User: The target is a YCII-related domain-containing protein from Eubacterium, possibly a single domain of it. What site does it offer this 93-residue minibinder?

Target: MHAQNFYGTGPGIIGRRRAYRVKAECFLDMGFFARSDEEAEDLFNEFSDSVESRYPGIVLELKSIREED

Starting binder: SPPSLLLYNMTIIHLKHVPAESFEEALKLVRRAVEEALPGIDVVIKVEPEKNTIYVFIRNKEGKLSAEEMFELSVRFRDRVNELIKEAEKRNQ

Predicted structure:
């Protein structure tokens, strides 16, 4: 095999690797009713714990929290 | 008087890695998973190839879906992605 087999043309070049682990980040917009930021965060933690119990391989990350008005 | 009950919007993510031979191949796989698993759902796909990242936003059109329903949609999407990865691996062997 020659390094020059990498002329930048043909797919399936033997030196090709699965070097790409592309991240697919799935964002969910969820609404919670709460009386404070602290209560809202507690509700998320309860939801997250429930999810983790049912799907051990899933970890939810809270990216942002804001009061809708 | 007691504090009012307010609506809070939370943006929550969970991550899925997609093995692929190119970013474009991963994007095609993700788009297909959205089309097949999430028909009629308000989904926006954005990309940052320089960060090797595809963003899939499952939006809650008109606020009609519960948090559990939104999460279940994300699982349906994740499962379809996993199926398509396995399908692609079989073709390459």
């Amino acid at each position: 095999m020659h390094a020059q087999n990498f002329y930048g043309t043909g797919p399936g070049i033997i030196g090709r690797r699965r070097a790409y682990r592309v991240k697919a980040e799935c964002f969910l917009d969820m609404g919670f009713f709460a009386r404070s930021d602290e209560e809202a965060e507690d509700l998320f933690n309860e939801f997250s714990d429930s999810v983790e119990s049912r799907y051990p391989g899933i970890v939810l990350e809270l990216k942002s929290i804001r009061e809708e008005d | 008087s007691p504090p009012s009950l307010l609506l809070y919007n939370m943006t929550i993510i969970h991550l899925k890695h997609v093995p692929a031979e190119s970013f474009e191949e991963a994007l095609k796989l993700v788009r297909r998973a959205v089309e097949e698993a999430l028909p009629g759902i308000d989904v926006v796909i954005k990309v940052e190839p320089e960060k090797n990242t595809i963003y899939v936003f499952i939006r809650n059109k008109e606020g009609k879906l519960s948090a559990e329903e939104m999460f279940e949609l994300s699982v349906r999407f994740r499962d379809r992605v996993n199926e398509l990865i396995k399908e692609a691996e079989k073709r390459n062997q």

Reply: The site consists mostly of strands, bordered by hydrophobic helix residues such as the target's Phe44, Phe47 and Val51. The binder meets it with its long first strand, third strand and second helix. All structures and outcomes here are model predictions, so experiments might show something different.

User: Each round makes substitutions in the best binder so far, the reference. What does Met10Asp + Arg59Lys do to the start?

Reply: The model rates it less likely to bind, so the start remains the reference. Met10, in the binder's first strand, rests against target Phe44, while loop residue Arg59 has no stable partner. The variant cannot be placed reliably. A charge beside an aromatic ring is a plausible cause, though neither substitution is isolated.

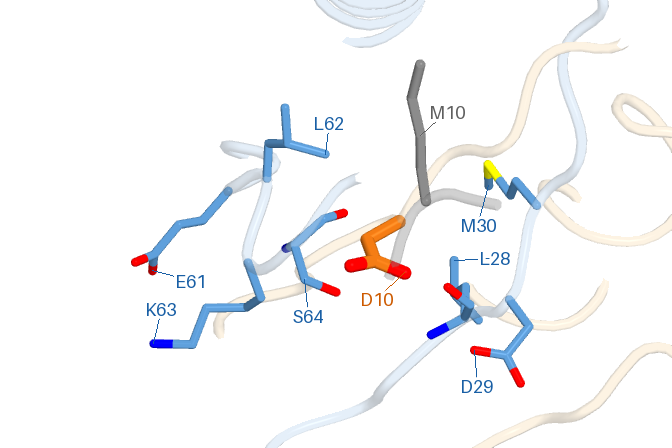
Met10Asp overlaid on the earlier pose near target Leu28, Met30 and Leu62, with the old side chain gray, the new one orange and target residues blue. The close-ups each come from a single predicted structure, whose polar contacts are dashed; the text counts only contacts that most of the models share.

User: What about Glu21Asp + Glu68Asp?

Reply: This pair is more likely to bind, by the model, and becomes the reference. In a binder loop, Glu21 only grazes the target, whereas the shorter Asp21 forms a salt bridge with target Arg17. Position 68, in the second helix, has no lasting contact either way. The bridge may explain the gain, but the substitutions come together.

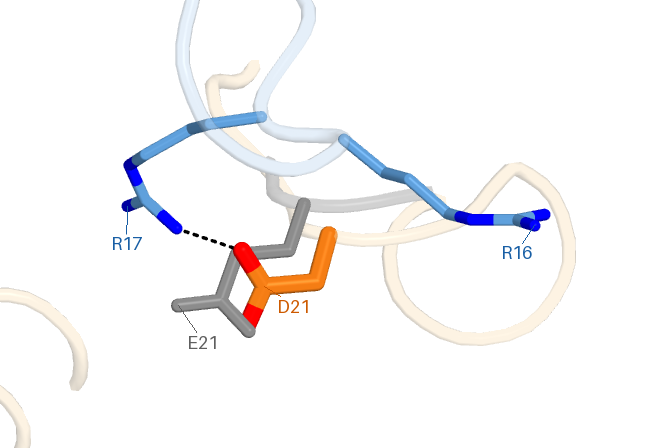
Glu21Asp near target Arg16 and Arg17, with the old binder overlaid on the new pose.

User: How does Ile54Arg fare in the third strand?

Reply: Binding becomes far less likely in the model, and it is dropped. Binder Ile54 makes backbone hydrogen bonds with target Arg21 and Lys23, and with arginine no dependable pose emerges. The position may need a hydrophobic side chain to support that strand pairing.

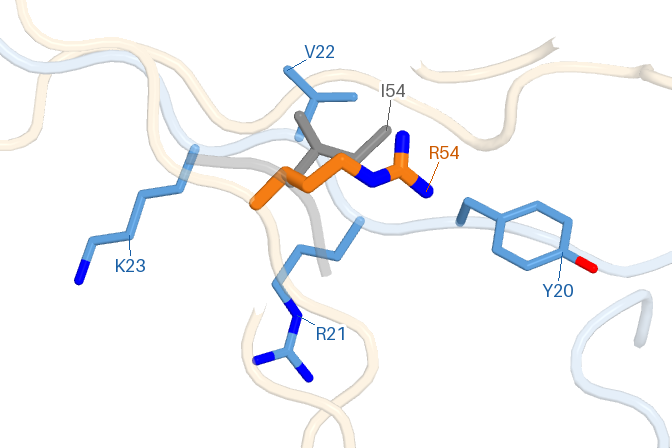
Ile54Arg overlaid on the earlier pose beside target Tyr20 through Lys23.

User: And Ile54Ala?

Reply: It is predicted less likely to bind, so Ile54 stays. The backbone bonds survive, and binder His14 and Leu15 even gain contacts with target Ile58 and Arg21, respectively. The contacts don't explain the decline, though alanine's smaller bulk and weaker strand preference might.

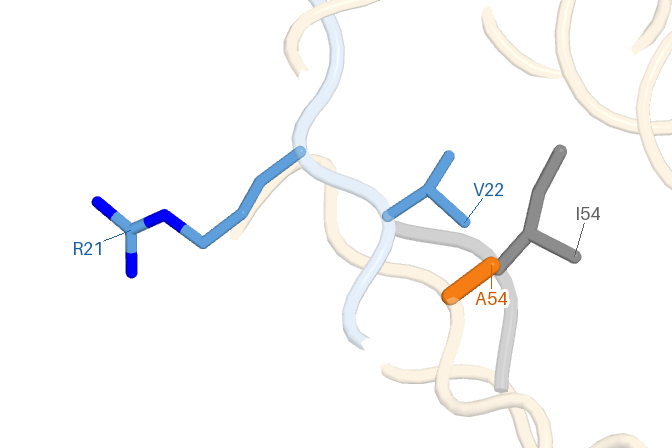
Ile54Ala beside target Arg21 and Val22.

User: What happens with Phe77Leu in the second helix?

Reply: The modelled chance of binding falls, and the reference stands. Binder Phe77 lies against target Ala24, while leucine merely brushes target Cys26. Binder Pro3 and Ile13 also lose some packing. The larger ring probably fills space that leucine cannot.

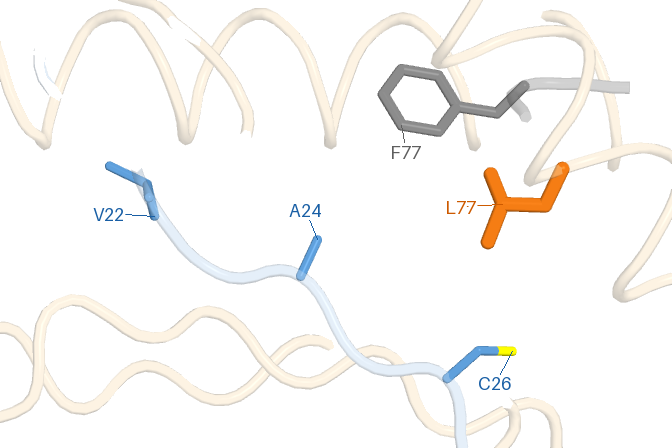
Phe77Leu with target Val22, Ala24 and Cys26.

User: What does Ile13Gln + Thr53Ser do?

Reply: By the model, it is less likely to bind, and it is not kept. Binder Ile13 packs against target Lys23 and Glu61 and pairs with the Val59 backbone, while binder Thr53 leans on target Arg21. Both replacements make only glancing contact, and the pose shifts, gaining backbone bonds to target Tyr20 and Val22 but losing contacts with Asp29, Ala34 and Phe44. The original beta-branched residues may help keep the strands aligned.

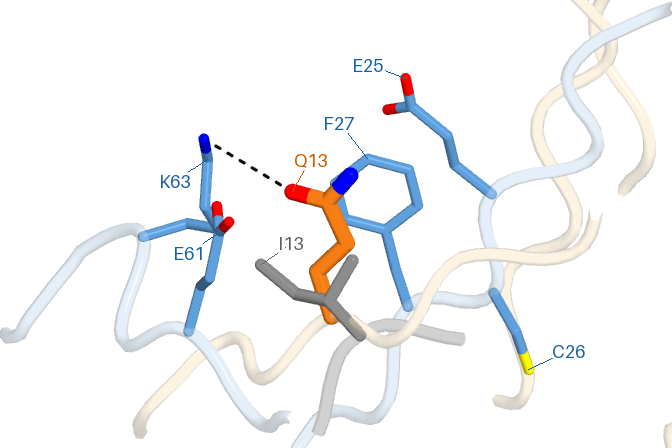
Ile13Gln near target Glu25 and Glu61, with the old binder overlaid on the new pose.

User: How about His14Trp + His17Ile, both in the first strand?

Reply: Together they make predicted binding far less likely, so the reference holds. Binder His14 pairs with and packs against target Ala24, and binder His17 touches target Ala19 and Arg21. The variant has no trustworthy pose, and this round cannot separate the two effects.

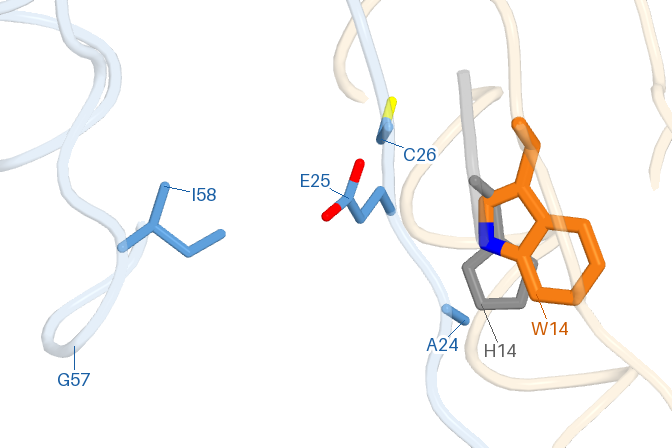
His14Trp with target Ala24, Gly57 and Ile58.

User: And Ile12Asn + Ile13Leu?

Reply: This variant is far less likely to bind, by the model, and is discarded. Binder Ile12 pairs with target Cys26 and nestles among Leu28, Ile58 and Leu60. Both new residues only skim the target, and the binder loses Met10's contact with target Phe44 and Asp21's salt bridge. Polar asparagine probably suits this hydrophobic patch poorly, although Leu13 may contribute.

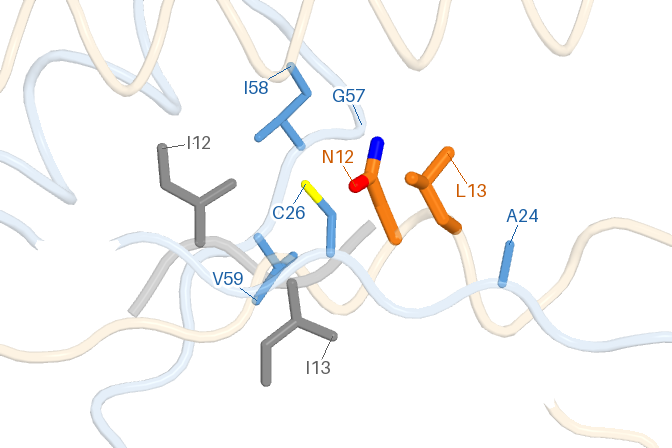
Ile12Asn + Ile13Leu near target Cys26, Ile58 and Val59, with the old binder overlaid on the new pose.

User: What comes of Lys16Arg + Pro19Glu?

Reply: The model finds it more likely to bind, making it the new reference. Binder position 16 keeps its backbone bond with target Val22. Where Pro19 hardly reaches the target, Glu19 makes a backbone hydrogen bond to target Arg17. Removing proline frees an amide and may extend the strand pairing, but the credit belongs to the pair.

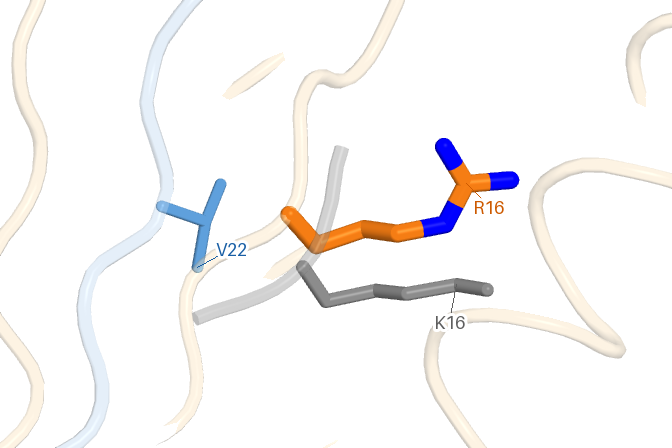
Lys16Arg beside target Val22.

User: What does His17Ile do alone?

Reply: It leaves the design far less likely to bind, by the model, so His17 stays. The histidine sits against target Ala19 and Arg21, while the isoleucine variant cannot be positioned with confidence. A polar residue may be preferred beside that arginine, and this substitution could account for the earlier result with His14Trp.

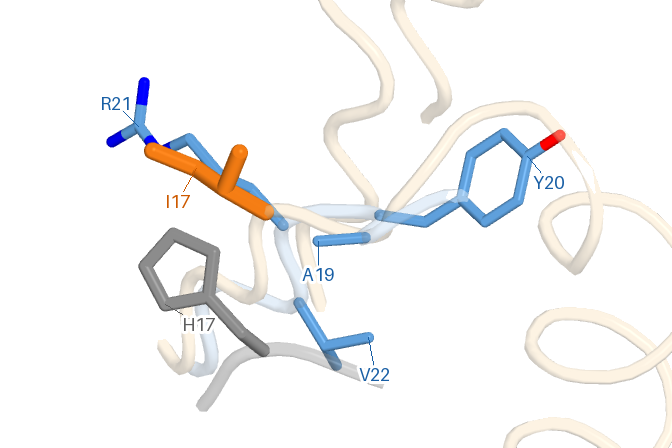
His17Ile overlaid on the earlier pose near target Ala19 and Arg21.

User: And Ile13His + His17Asp?

Reply: The predicted likelihood of binding is about the same, and the reference is unchanged. Binder Asp17 still touches target Ala19 and forms a salt bridge with Arg21, consistent with a polar preference. Binder His13 keeps the backbone bond to target Val59, hydrogen bonds to Glu61 and moves its packing to Glu25. Gains at binder Leu15, Thr53 and Arg78 may be offset by losses at Phe57 and Ile58 of its third strand.

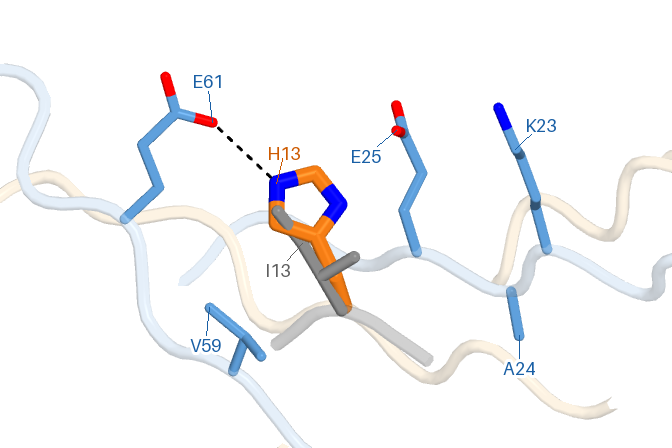
Ile13His with target Lys23, Glu25, Val59 and Glu61.

User: How does Asn9Asp + Met10Pro turn out?

Reply: It is computed to be far less likely to bind and is set aside. Binder Asn9 hydrogen bonds to target Asp29 and pairs with Lys63 and Ser64. Aspartate gains a salt bridge to target Arg66 but puts a like charge beside Asp29. At binder position 10, proline loses methionine's reach to target Phe44, Phe47 and Leu60. Repulsion and lost packing probably both matter.

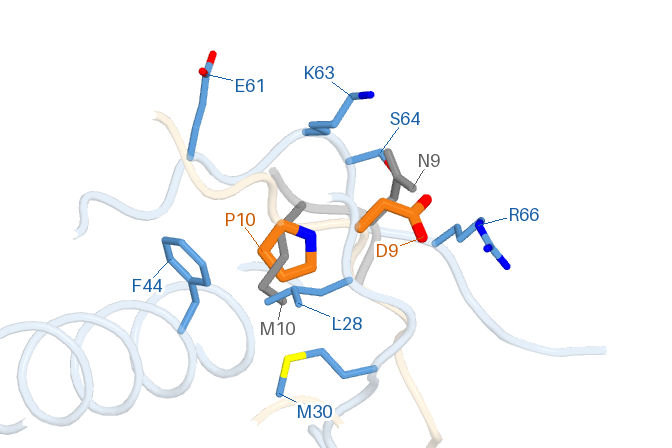
Asn9Asp + Met10Pro with target Leu28, Phe44, Ser64 and Arg66.

User: What about Ala20Tyr + Ile54Glu?

Reply: Binding is far less likely, by the model, and neither is kept. Binder Ala20 pairs with target Arg18 and tucks against target Tyr20, while binder Ile54 pairs with target Arg21 and Lys23. No reliable pose remains. Tyrosine may crowd its neighbours, and glutamate removes the hydrophobic bulk that position 54 seems to need.

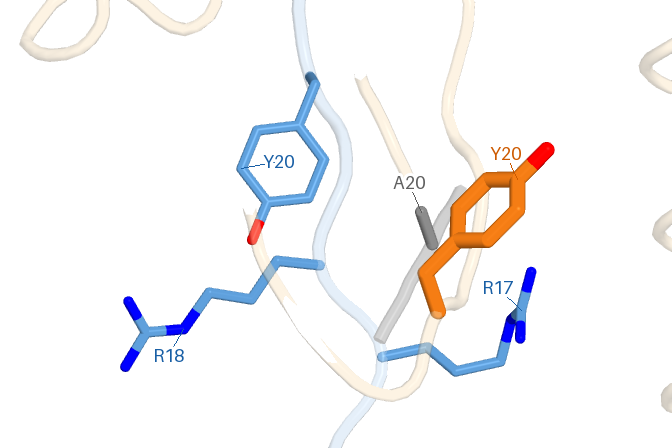
Ala20Tyr overlaid on the earlier pose near target Arg17, Arg18 and Tyr20.

User: And Asn9Tyr + Phe71Glu?

Reply: The model judges this far less likely to bind, so the reference stays. Phe71, on the binder's second helix, sits among target Leu28, Phe47, Val51, Tyr55 and Leu60, where burying a charge should be costly. Tyrosine may also disrupt binder Asn9's hydrogen bond to target Asp29. With no credible pose for the variant, both remain inferences.

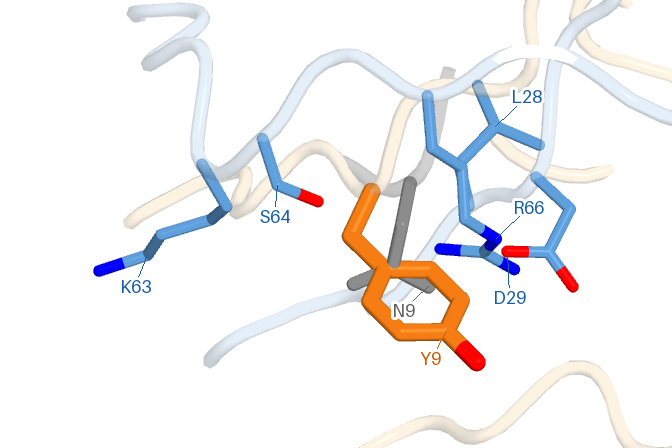
Asn9Tyr with target Asp29, Lys63 and Ser64.

User: What does His14Trp do alone?

Reply: It is more likely to bind, by the model, and becomes the reference. In the preceding reference, binder His14 offers only a backbone bond to target Ala24. Tryptophan keeps it and packs against target Ala24, Gly57 and Ile58, so its larger ring probably covers more nonpolar surface. This further implicates His17Ile in the round that combined them.

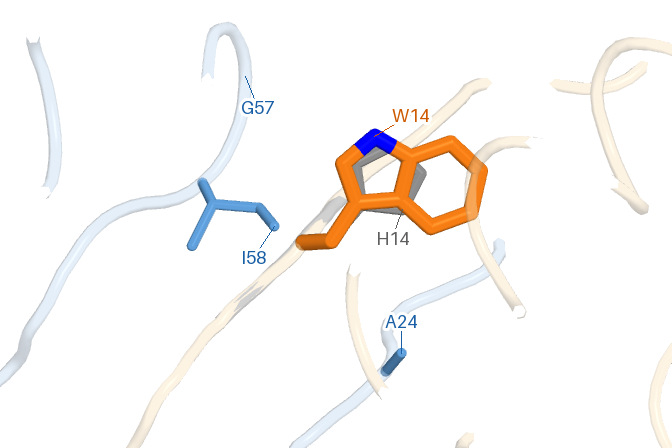
His14Trp beside target Ala24, Gly57 and Ile58.

User: How does Leu7Val + Arg78Trp fare?

Reply: Predicted binding becomes far less likely, and the pair is dropped. Binder Val7 retains leucine's contacts with target Arg66 and Glu68 and adds packing against Asp29 and Arg66. In the binder's second helix, Trp78 loses arginine's hydrogen bond to the target's Pro56 backbone, and Ala67 parts from target Leu28. A loosened helix is plausible, but neither substitution is isolated.

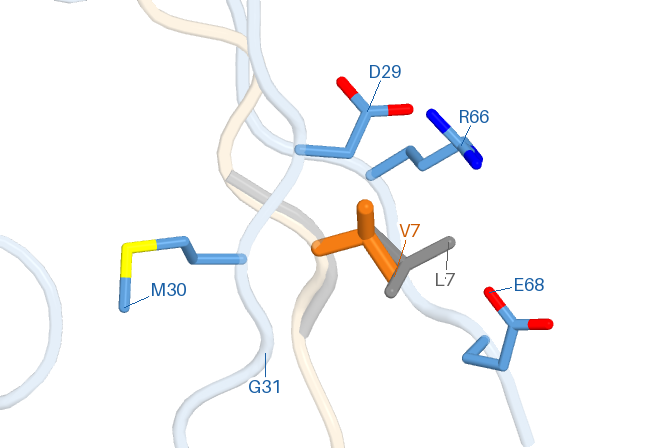
Leu7Val with target Asp29, Arg66 and Glu68.

User: Which design is best overall?

Reply: It carries Glu21Asp + Glu68Asp, Lys16Arg + Pro19Glu and His14Trp. By the model, it is far more likely to bind than the start, and its interface is confidently predicted.

Final binder: SPPSLLLYNMTIIWLRHVEADSFEEALKLVRRAVEEALPGIDVVIKVEPEKNTIYVFIRNKEGKLSADEMFELSVRFRDRVNELIKEAEKRNQ

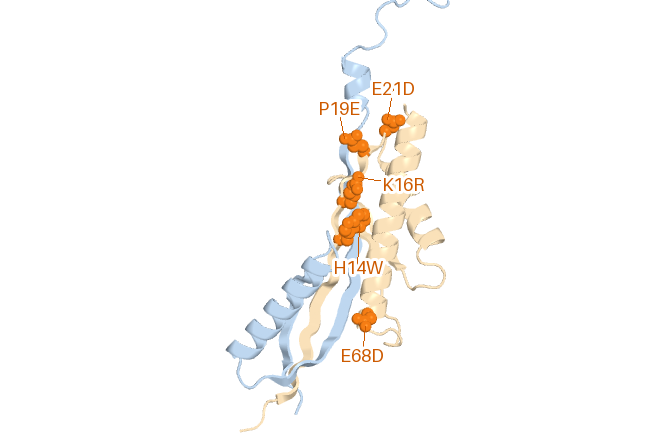
The final complex, with the target pale blue, the binder pale orange and side chains that differ from the start as orange spheres.

User: What does this target want from a binder?

Reply: The predictions favor extended backbone pairing through the binder's first and third strands, backed by hydrophobic side chains. Binder Met10, Ile12 and Phe71 cover the patch around target Leu28, Phe47 and Leu60. Large aromatics suit binder positions 14 and 77, near target Ala24, and isoleucine beats every alternative tried at 54.

Around that core, they favor polar binder residues: Asn9 beside target Asp29, histidine or perhaps aspartate at 17, and Arg78 reaching the target backbone. Glu19 and Asp21 appear to suit target Arg17. Apart from His17, these polar preferences rest on paired substitutions.

The predictions disfavor charged or polar residues in the hydrophobic patch, proline in the pairing strand, isoleucine at binder position 17, and shrinking the binder's side chains at 54 or 77.